# Nanobody substitutions against the helical face of FliS

The nanobody covers a helical surface of the bacterial flagellar protein FliS, where leucines, valines, alanines and aromatic residues lie among several glutamates. All structures and binding effects described here come from computation, with no experimental measurement.

FliS target: MANAYGKARQRFVEQEIMNAPVQKLVLMVYDLIITSLQKGDIFKARSAIKELIDGLDFENGGEVAKNLMSLYEYAYRLIGENQIEEASKVFEELREAWVQAFFPNGY

Starting nanobody: QVQLVESGGGLVQVGGSLRLSCVVSGSISSLSAVGWYRQAPGKRREMVADIGHDGSIDYAGSVKGRFTISRDNAKKTSYLQMNNVKPEDTGVYYCRLLFVKEYWGQGTQVTVSS

The two are predicted to dock like this:
């Protein structure tokens, strides 16, 4: 097996139904970023943001993928500028909207 | 769930003014991008005005200087102020919210009469 992230990314691209493992994985990464920022683990937070960026599907994601890219890059920059609370707020708001959009009956 | 409701459309004379509003129901982030699009009969839907997550504003060239987009995050509302309207501004105007999903209103008709 060559690359666990490559295999997961390929599953993202191959699935047309957006409600199951893909949407849950993104939520878990949002939680990882928030927790890492709370603990001051800047490396883990930034690495997880890069994984979110790498997982974006610009071919099928359209304007949403471009918008998420822009938000992720913004938060990555905030962390580099030591604006940790603002970066955390970005992901807290993303998480809340993600749950509302893809898990309306709870998660 | 997120719903967008446009209001303020109607009949307006050439050279007149009209203000469109879009109210978002549901929980949304102030980091959402908001925009207004329009579609004339037999034409593609086109961007009219947009406010990005960073507050940057963009207008279609055909409306620049005549239309103004604004937002009130506390009221979850975006506005399109249409001044000096022209016949080519006739169409259905849609508000759009962009964050983790792209949401559209059902549209409001604007008709510019001479």
């Amino acid at each position: 097996m060559a690359n666990a992230y490559g295999k997961a990314r390929q599953r993202f691209v191959e699935q047309e139904i957006m409600n199951a493992p893909v949407q849950k994985l993104v939520l878990m990464v949002y939680d990882l970023i928030i927790t890492s920022l709370q603990k001051g683990d800047i490396f883990k937070a930034r690495s997880a943001i890069k994984e979110l960026i790498d997982g974006l599907d610009f071919e099928n994601g359209g304007e949403v993928a471009k918008n998420l890219m822009s938000l992720y890059e913004y938060a990555y920059r905030l962390i580099g500028e030591n604006q940790i609370e603002e970066a955390s707020k970005v992901f807290e708001e993303l998480r809340e909207a993600w749950v509302q959009a893809f898990f309306p009956n709870g998660y | 769930q997120v719903q967008l409701v446009e209001s303020g459309g109607g009949l307006v004379q050439v050279g007149g003014s009209l203000r469109l509003s879009c109210v978002v129901s549901g929980s949304i982030s102030s980091l959402s991008a908001v925009g207004w699009y329009r579609q004339a009969p037999g034409k593609r839907r086109e961007m009219v005005a947009d406010i990005g997550h960073d507050g940057s504003i963009d207008y279609a060239g055909s409306v620049k200087g005549r239309f103004t987009i604004s937002r009130d995050n506390a009221k979850k509302t975006s506005y399109l102020q249409m001044n000096n309207v022209k016949p080519e501004d006739t169409g259905v105007y849609y508000c759009r919210l962009l964050f983790v999903k792209e949401y559209w209103g059902q549209g409001t008709q604007v008709t510019v009469s001479s």

Numbering runs sequentially along each chain, without an antibody numbering scheme. Substitutions are always in the binder, and each design is compared with the template, the best design up to that point.

## S to G at position 27, S to A at position 30, K to L at position 101

Predicted affinity decreases sharply. In the template's CDR1, S27 hydrogen-bonds to target E96 and Q100 while S30 grazes target E93; in CDR3, K101 rests on target A101 and F102. The design has no reliable pose, and no substitution can be singled out.

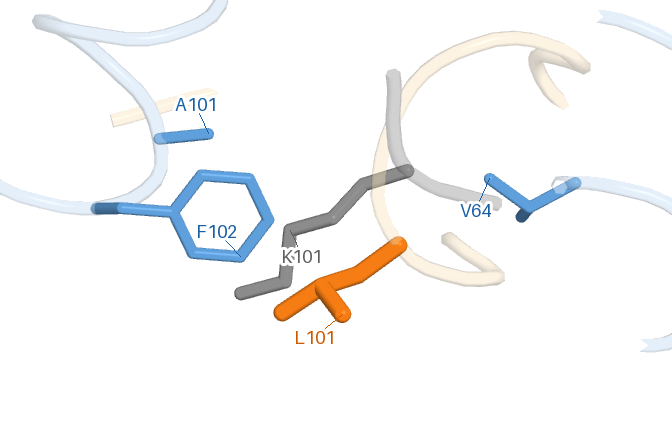
K to L at position 101, overlaid on the template pose near target V64, A101 and F102, with the old side chain gray, the new one orange and target residues blue. Each close-up shows one of several predicted models, with close polar atoms joined by dashes; the text goes by what most predictions agree on, which may be fewer bonds.

## R to N at position 96

This substitution is predicted to be very harmful. Binder R96 in CDR3 only brushes target E63, yet no dependable pose remains without it. That contact explains little, though arginine may offset nearby negative charge or support the loop.

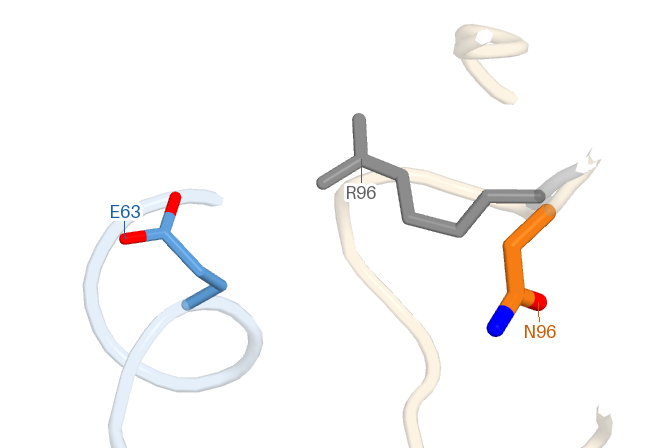
R to N at position 96, overlaid on the template pose near target E63.

## S to R at position 30, F to G at position 99, E to K at position 102

The set brings a large decrease in predicted affinity, with no credible pose. Binder F99 lies against target L71, E93, L94 and A97, whereas S30 and E102 are marginal to the interface. Glycine plausibly empties a hydrophobic patch, but its effect is not isolated.

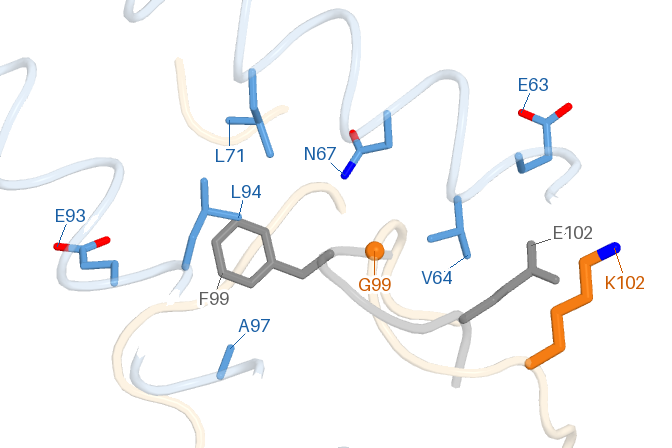
F to G at position 99 and E to K at position 102, overlaid on the template pose with target E63, V64, L71, L94 and A97.

## A to D at position 33, K to E at position 101, E to D at position 102

These changes are predicted to be strongly harmful, and the pose becomes uncertain. They add acids beside target N67 and over target A101 and F102, which may be costly on a surface already rich in glutamate.

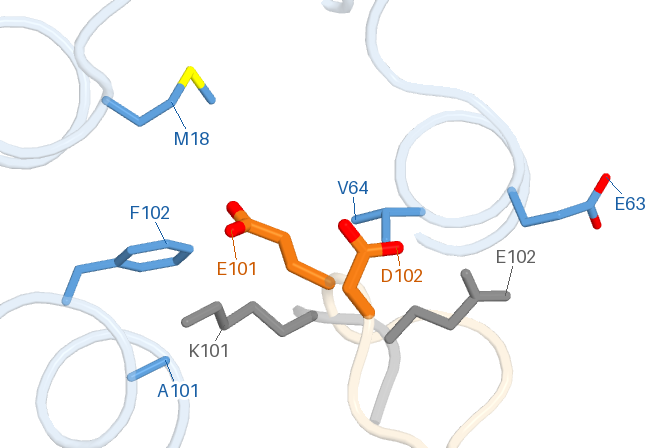
K to E at position 101 and E to D at position 102, overlaid on the template pose near target E63, V64, A101 and F102.

## K to V at position 101

Valine is predicted to be helpful, and this design becomes the template. It retains the lysine's packing on target A101 and F102 and also reaches target M1. A compact, uncharged side chain probably suits these nonpolar neighbors better.

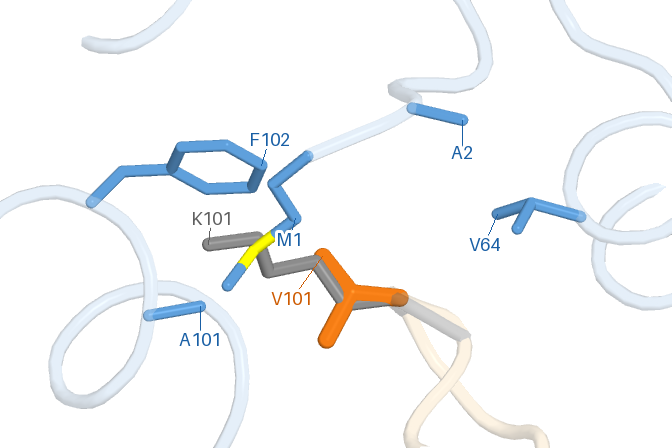
K to V at position 101, with target M1, A101 and F102.

## L to Y at position 31, A to T at position 33, H to F at position 53

Predicted affinity increases, and all three substitutions are carried forward. Where binder L31 packed on target V90, tyrosine also covers L71, K89 and E93 and hydrogen-bonds to E86. In CDR2, F53 gives up the histidine's hydrogen bond to target S70 but keeps its packing on S70, L71 and Y74.

Binder T33 still only skims target N67, and the backbone of binder S30 gains a hydrogen bond to target E93. The tyrosine's broader reach is a plausible, unisolated source of the gain.

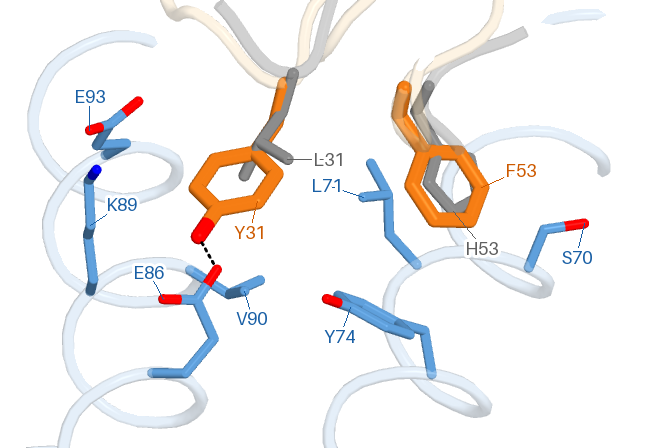
L to Y at position 31 and H to F at position 53, with target S70, L71, Y74, E86 and V90.

## S to F at position 27, F to L at position 99, E to D at position 102

Together these are predicted to be very harmful. They remove the binder hydroxyl bonded to target E96, shrink the side chain over target L71 and L94, and shorten an acid near target E63. Without a trustworthy pose, the cause is unclear.

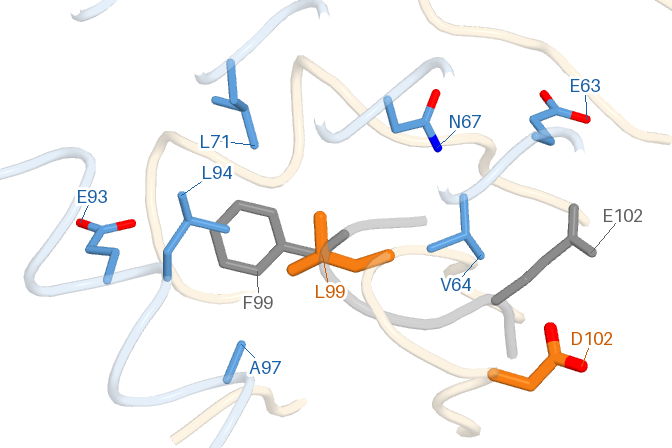
F to L at position 99 and E to D at position 102, with target E63, V64, L71, L94 and A97.

## F to I at position 53

Predicted affinity falls steeply, and no convincing pose is found. Both histidine and phenylalanine pack on target S70, L71 and Y74, suggesting that this site needs a flat ring more than hydrophobicity alone.

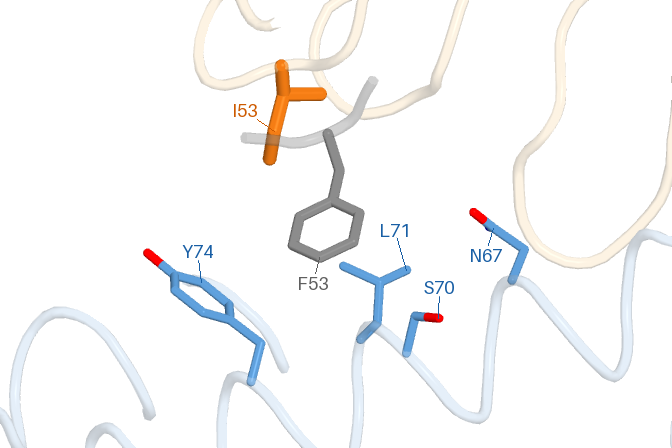
F to I at position 53, overlaid on the template pose with target S70, L71 and Y74.

## S to K at position 27, S to G at position 29, Y to V at position 31

The design shows a large decrease in predicted affinity. Binder K27 forms a salt bridge with target E96, but G29 loses the serine's hydrogen bond to target E93. Binder V31 adds a backbone bond to E93 while abandoning target E86 and K89, and binder E102 sits close to the like-charged target E63. The new bonds apparently cannot compensate.

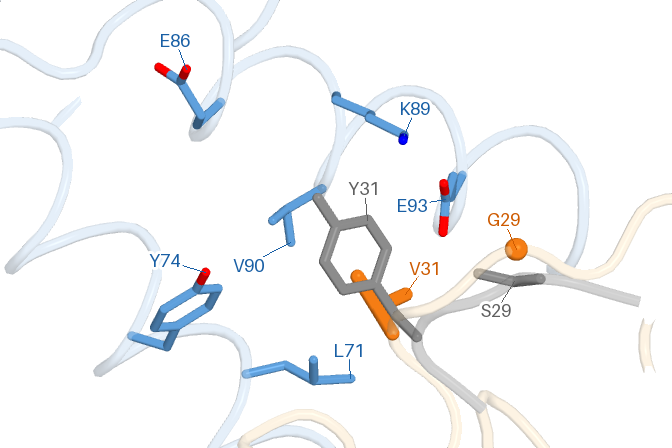
Y to V at position 31 and S to G at position 29, with target E86, K89, V90 and E93.

## E to R at position 102

Arginine is predicted to be severely harmful, leaving no reliable pose. Binder E102 has only glancing contact with target E63 and V64, so the contacts do not explain this. A positive charge near E63 might seem attractive, but the glutamate may matter to the loop's own shape.

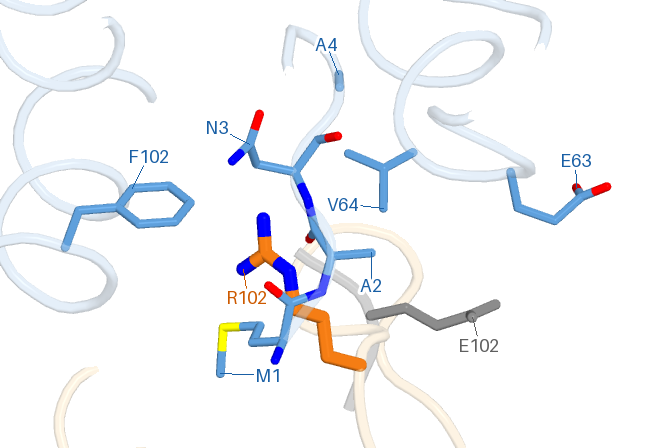
E to R at position 102, overlaid on the template pose near target E63, V64 and F102.

## Y to F at position 31

Predicted affinity decreases greatly, and the pose is no longer dependable. Only the hydroxyl is removed, which suggests that its hydrogen bond to target E86 helps anchor the ring.

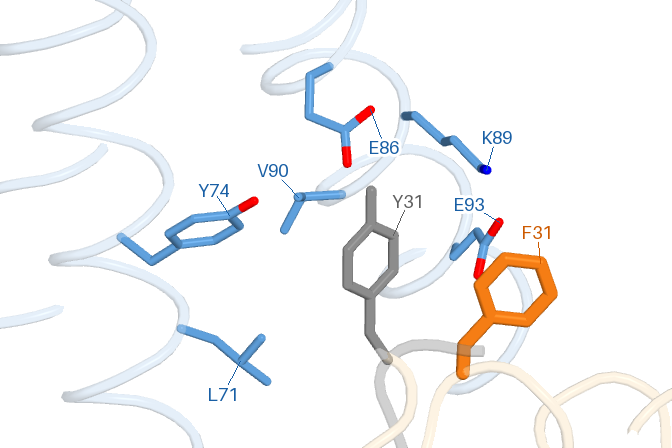
Y to F at position 31, overlaid on the template pose with target L71, E86, K89 and V90.

## Y to F at position 31, V to F at position 100, Y to F at position 103

This combination is also predicted to be very harmful. Binder F31 leaves target E86, K89, V90 and E93 and lies on S70, L71 and Y74, consistent with a lost anchor. Binder F100 extends the valine's coverage of target A97 and W98 to A101 and F102, while F103 stays peripheral. The extra packing does not rescue the design.

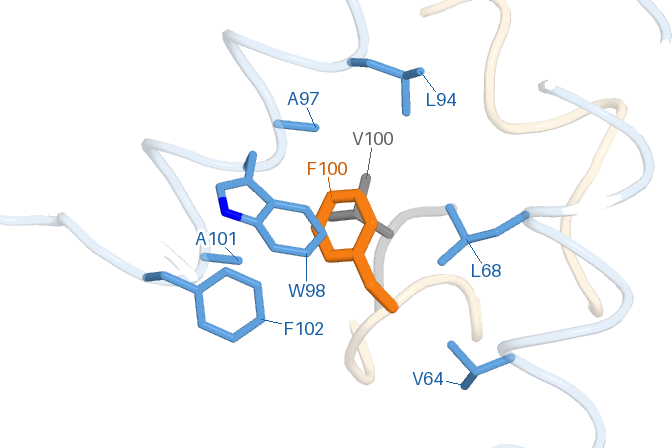
V to F at position 100, with target A97, W98, A101 and F102.

## S to F at position 27, I to V at position 28, F to L at position 99

Predicted affinity increases, making this the new template. Binder F27 trades the serine's hydrogen bond to target E96 for packing on E93, E96 and A97, plus a backbone bond to target Q100. Binder L99 keeps target L94 and A97 but releases L71, E93 and the backbone bond to N67. Position 28 has no steady target contact before or after.

Elsewhere, binder V2 meets target Q100, and binder S30 and T33 gain hydrogen bonds to target E93 and N67, respectively. The same changes at 27 and 99 fared badly with I28 and D102, so their value seems to depend on context.

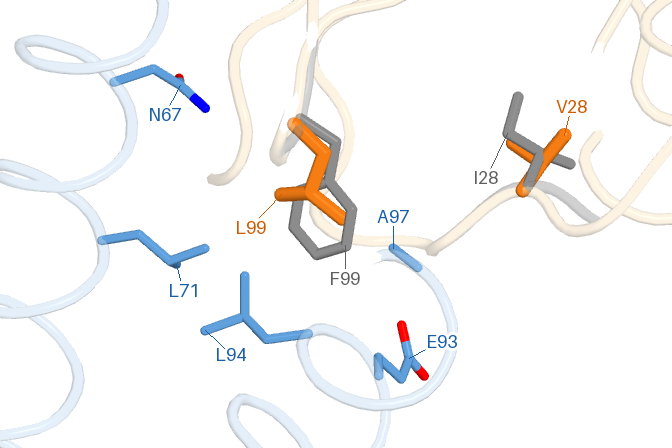
F to L at position 99 and I to V at position 28, with target N67, L71, L94 and A97.

## Y to L at position 31, V to K at position 101, E to D at position 102

These substitutions are predicted to be harmful. Binder L31 retains only target V90 and E93, K101 adds a hydrogen bond to the backbone of target A101, and D102 remains marginal. Binder V2 loses target Q100, and F27 loses its E93 packing and backbone bond to Q100. Undoing earlier changes at 31 and 101 probably contributes.

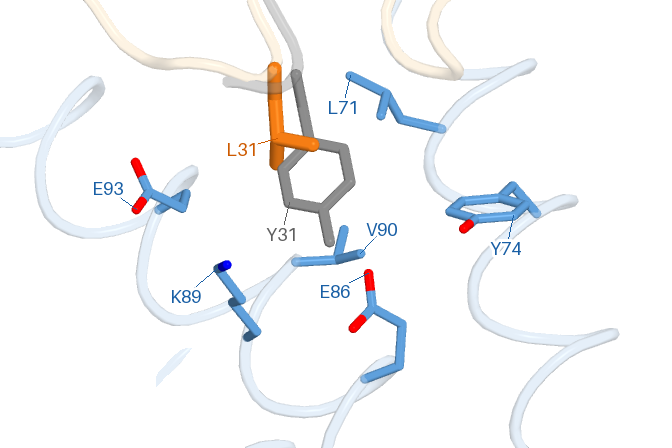
Y to L at position 31, with target L71, E86, K89, V90 and E93.

## F to N at position 27, S to K at position 29, Y to I at position 31

Predicted affinity decreases. Binder N27 only grazes target Q100, while K29 takes over the packing on target E93, E96 and A97 and forms a salt bridge with E96. Binder I31 gains target L94 and a backbone bond to E93 but loses E86 and K89. Again, a salt bridge seems insufficient to offset the other changes.

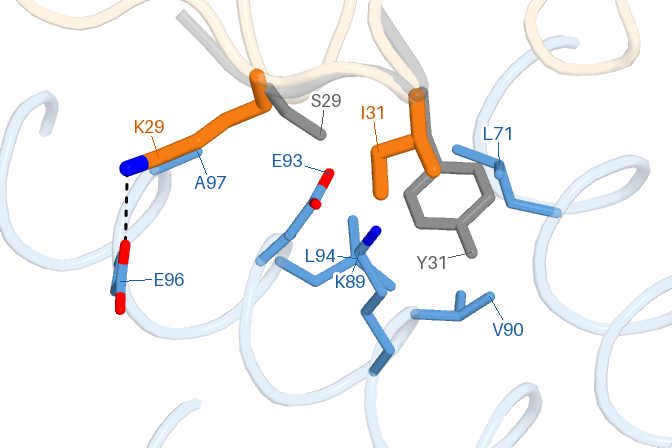
Y to I at position 31 and S to K at position 29, with target K89, V90, E93, L94 and E96.

## F to N at position 27, L to I at position 99, V to P at position 100

The predicted effect is harmful. Binder N27 holds target Q100 but lacks the ring's other packing, and I99 shifts from target L94 and A97 to N67 and L68. Binder P100 preserves contact with target A97 and W98. Lost packing may be responsible, as may binder D50 approaching the like-charged target E63.

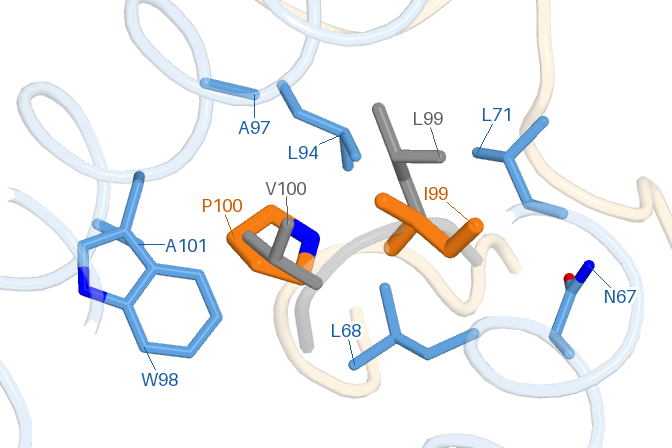
V to P at position 100 and L to I at position 99, with target N67, L68, L94, A97 and W98.

## F to Y at position 27

Tyrosine is predicted to be harmless but no improvement, so the template keeps phenylalanine. The new ring packs on target E96, A97 and Q100 and hydrogen-bonds to the backbone of E93, while the bond to Q100 disappears. The exchange appears roughly even.

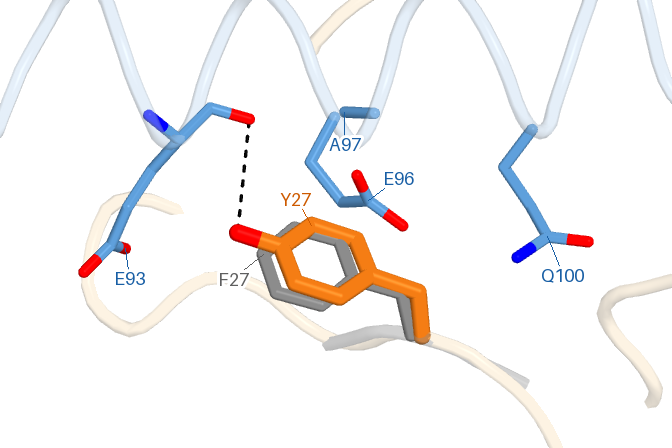
F to Y at position 27, with target E93, E96, A97 and Q100.

## L to R at position 99

A large decrease in predicted affinity follows, with no credible pose. The binder's leucine sits on target L94 and A97, a nonpolar patch where a long, charged side chain is probably hard to bury.

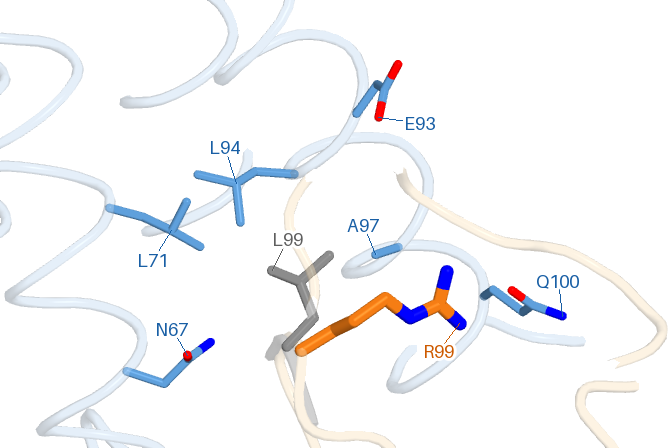
L to R at position 99, overlaid on the template pose with target L71, E93, L94 and A97.

## S to R at position 29, Y to I at position 31, V to I at position 100

The set is predicted to be strongly harmful. Binder R29 loses the serine's hold on target E93, and I31 gives up target E86, K89 and V90. Binder I100 adds target L68, A101 and F102, but V2 and F27 lose their hold on target Q100, and binder D50 nears target E63. A weakened CDR1 likely outweighs the added CDR3 packing.

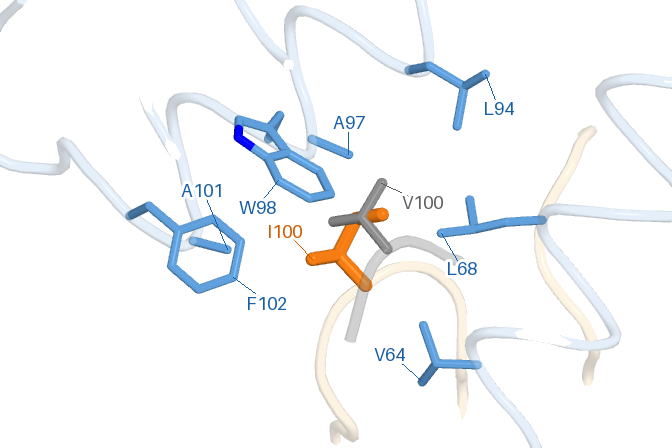
V to I at position 100, with target L68, A97, W98, A101 and F102.

## What the predictions favor against FliS

The best design carries F27, V28, Y31, T33, F53, L99 and V101. Its modelled interface is confident, and its predicted affinity is far above that of the start.

Final nanobody: QVQLVESGGGLVQVGGSLRLSCVVSGFVSSYSTVGWYRQAPGKRREMVADIGFDGSIDYAGSVKGRFTISRDNAKKTSYLQMNNVKPEDTGVYYCRLLLVVEYWGQGTQVTVSS

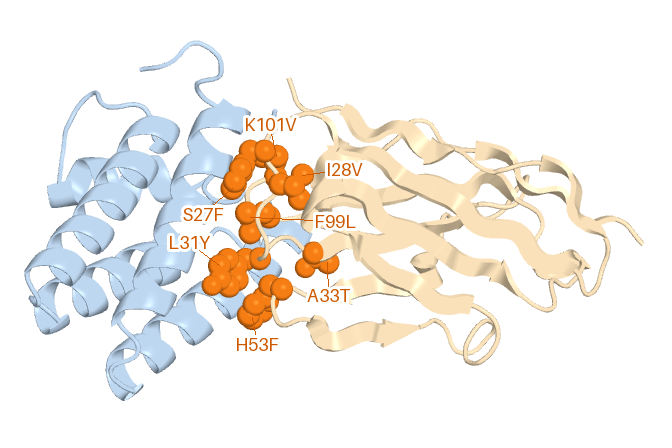
The final complex, with FliS pale blue, the nanobody pale orange and side chains that differ from the start as orange spheres.

In CDR1, the predictions favor tyrosine at 31, whose ring covers target L71 and V90 while its hydroxyl reaches E86. Position 27 accepts phenylalanine or tyrosine over target E96 and A97. Small hydroxyl-bearing residues at 29, 30 and 33 supply hydrogen bonds to target E93 and N67. In CDR2, position 53 appears to need a ring against target L71 and Y74.

In CDR3, moderate-sized nonpolar side chains are favored: L98 on target V64, L99 on target L94 and A97, V100 on target W98, and V101 on target A101 and F102. Binder R96 and E102 are best retained despite their sparse contacts.

The predictions argue against removing the hydroxyl at 31, placing isoleucine at 53 or burying a charge at 99. Salt bridges to target E96 and larger side chains at binder position 100 appear only in designs that also lose Y31, and they never make up the difference.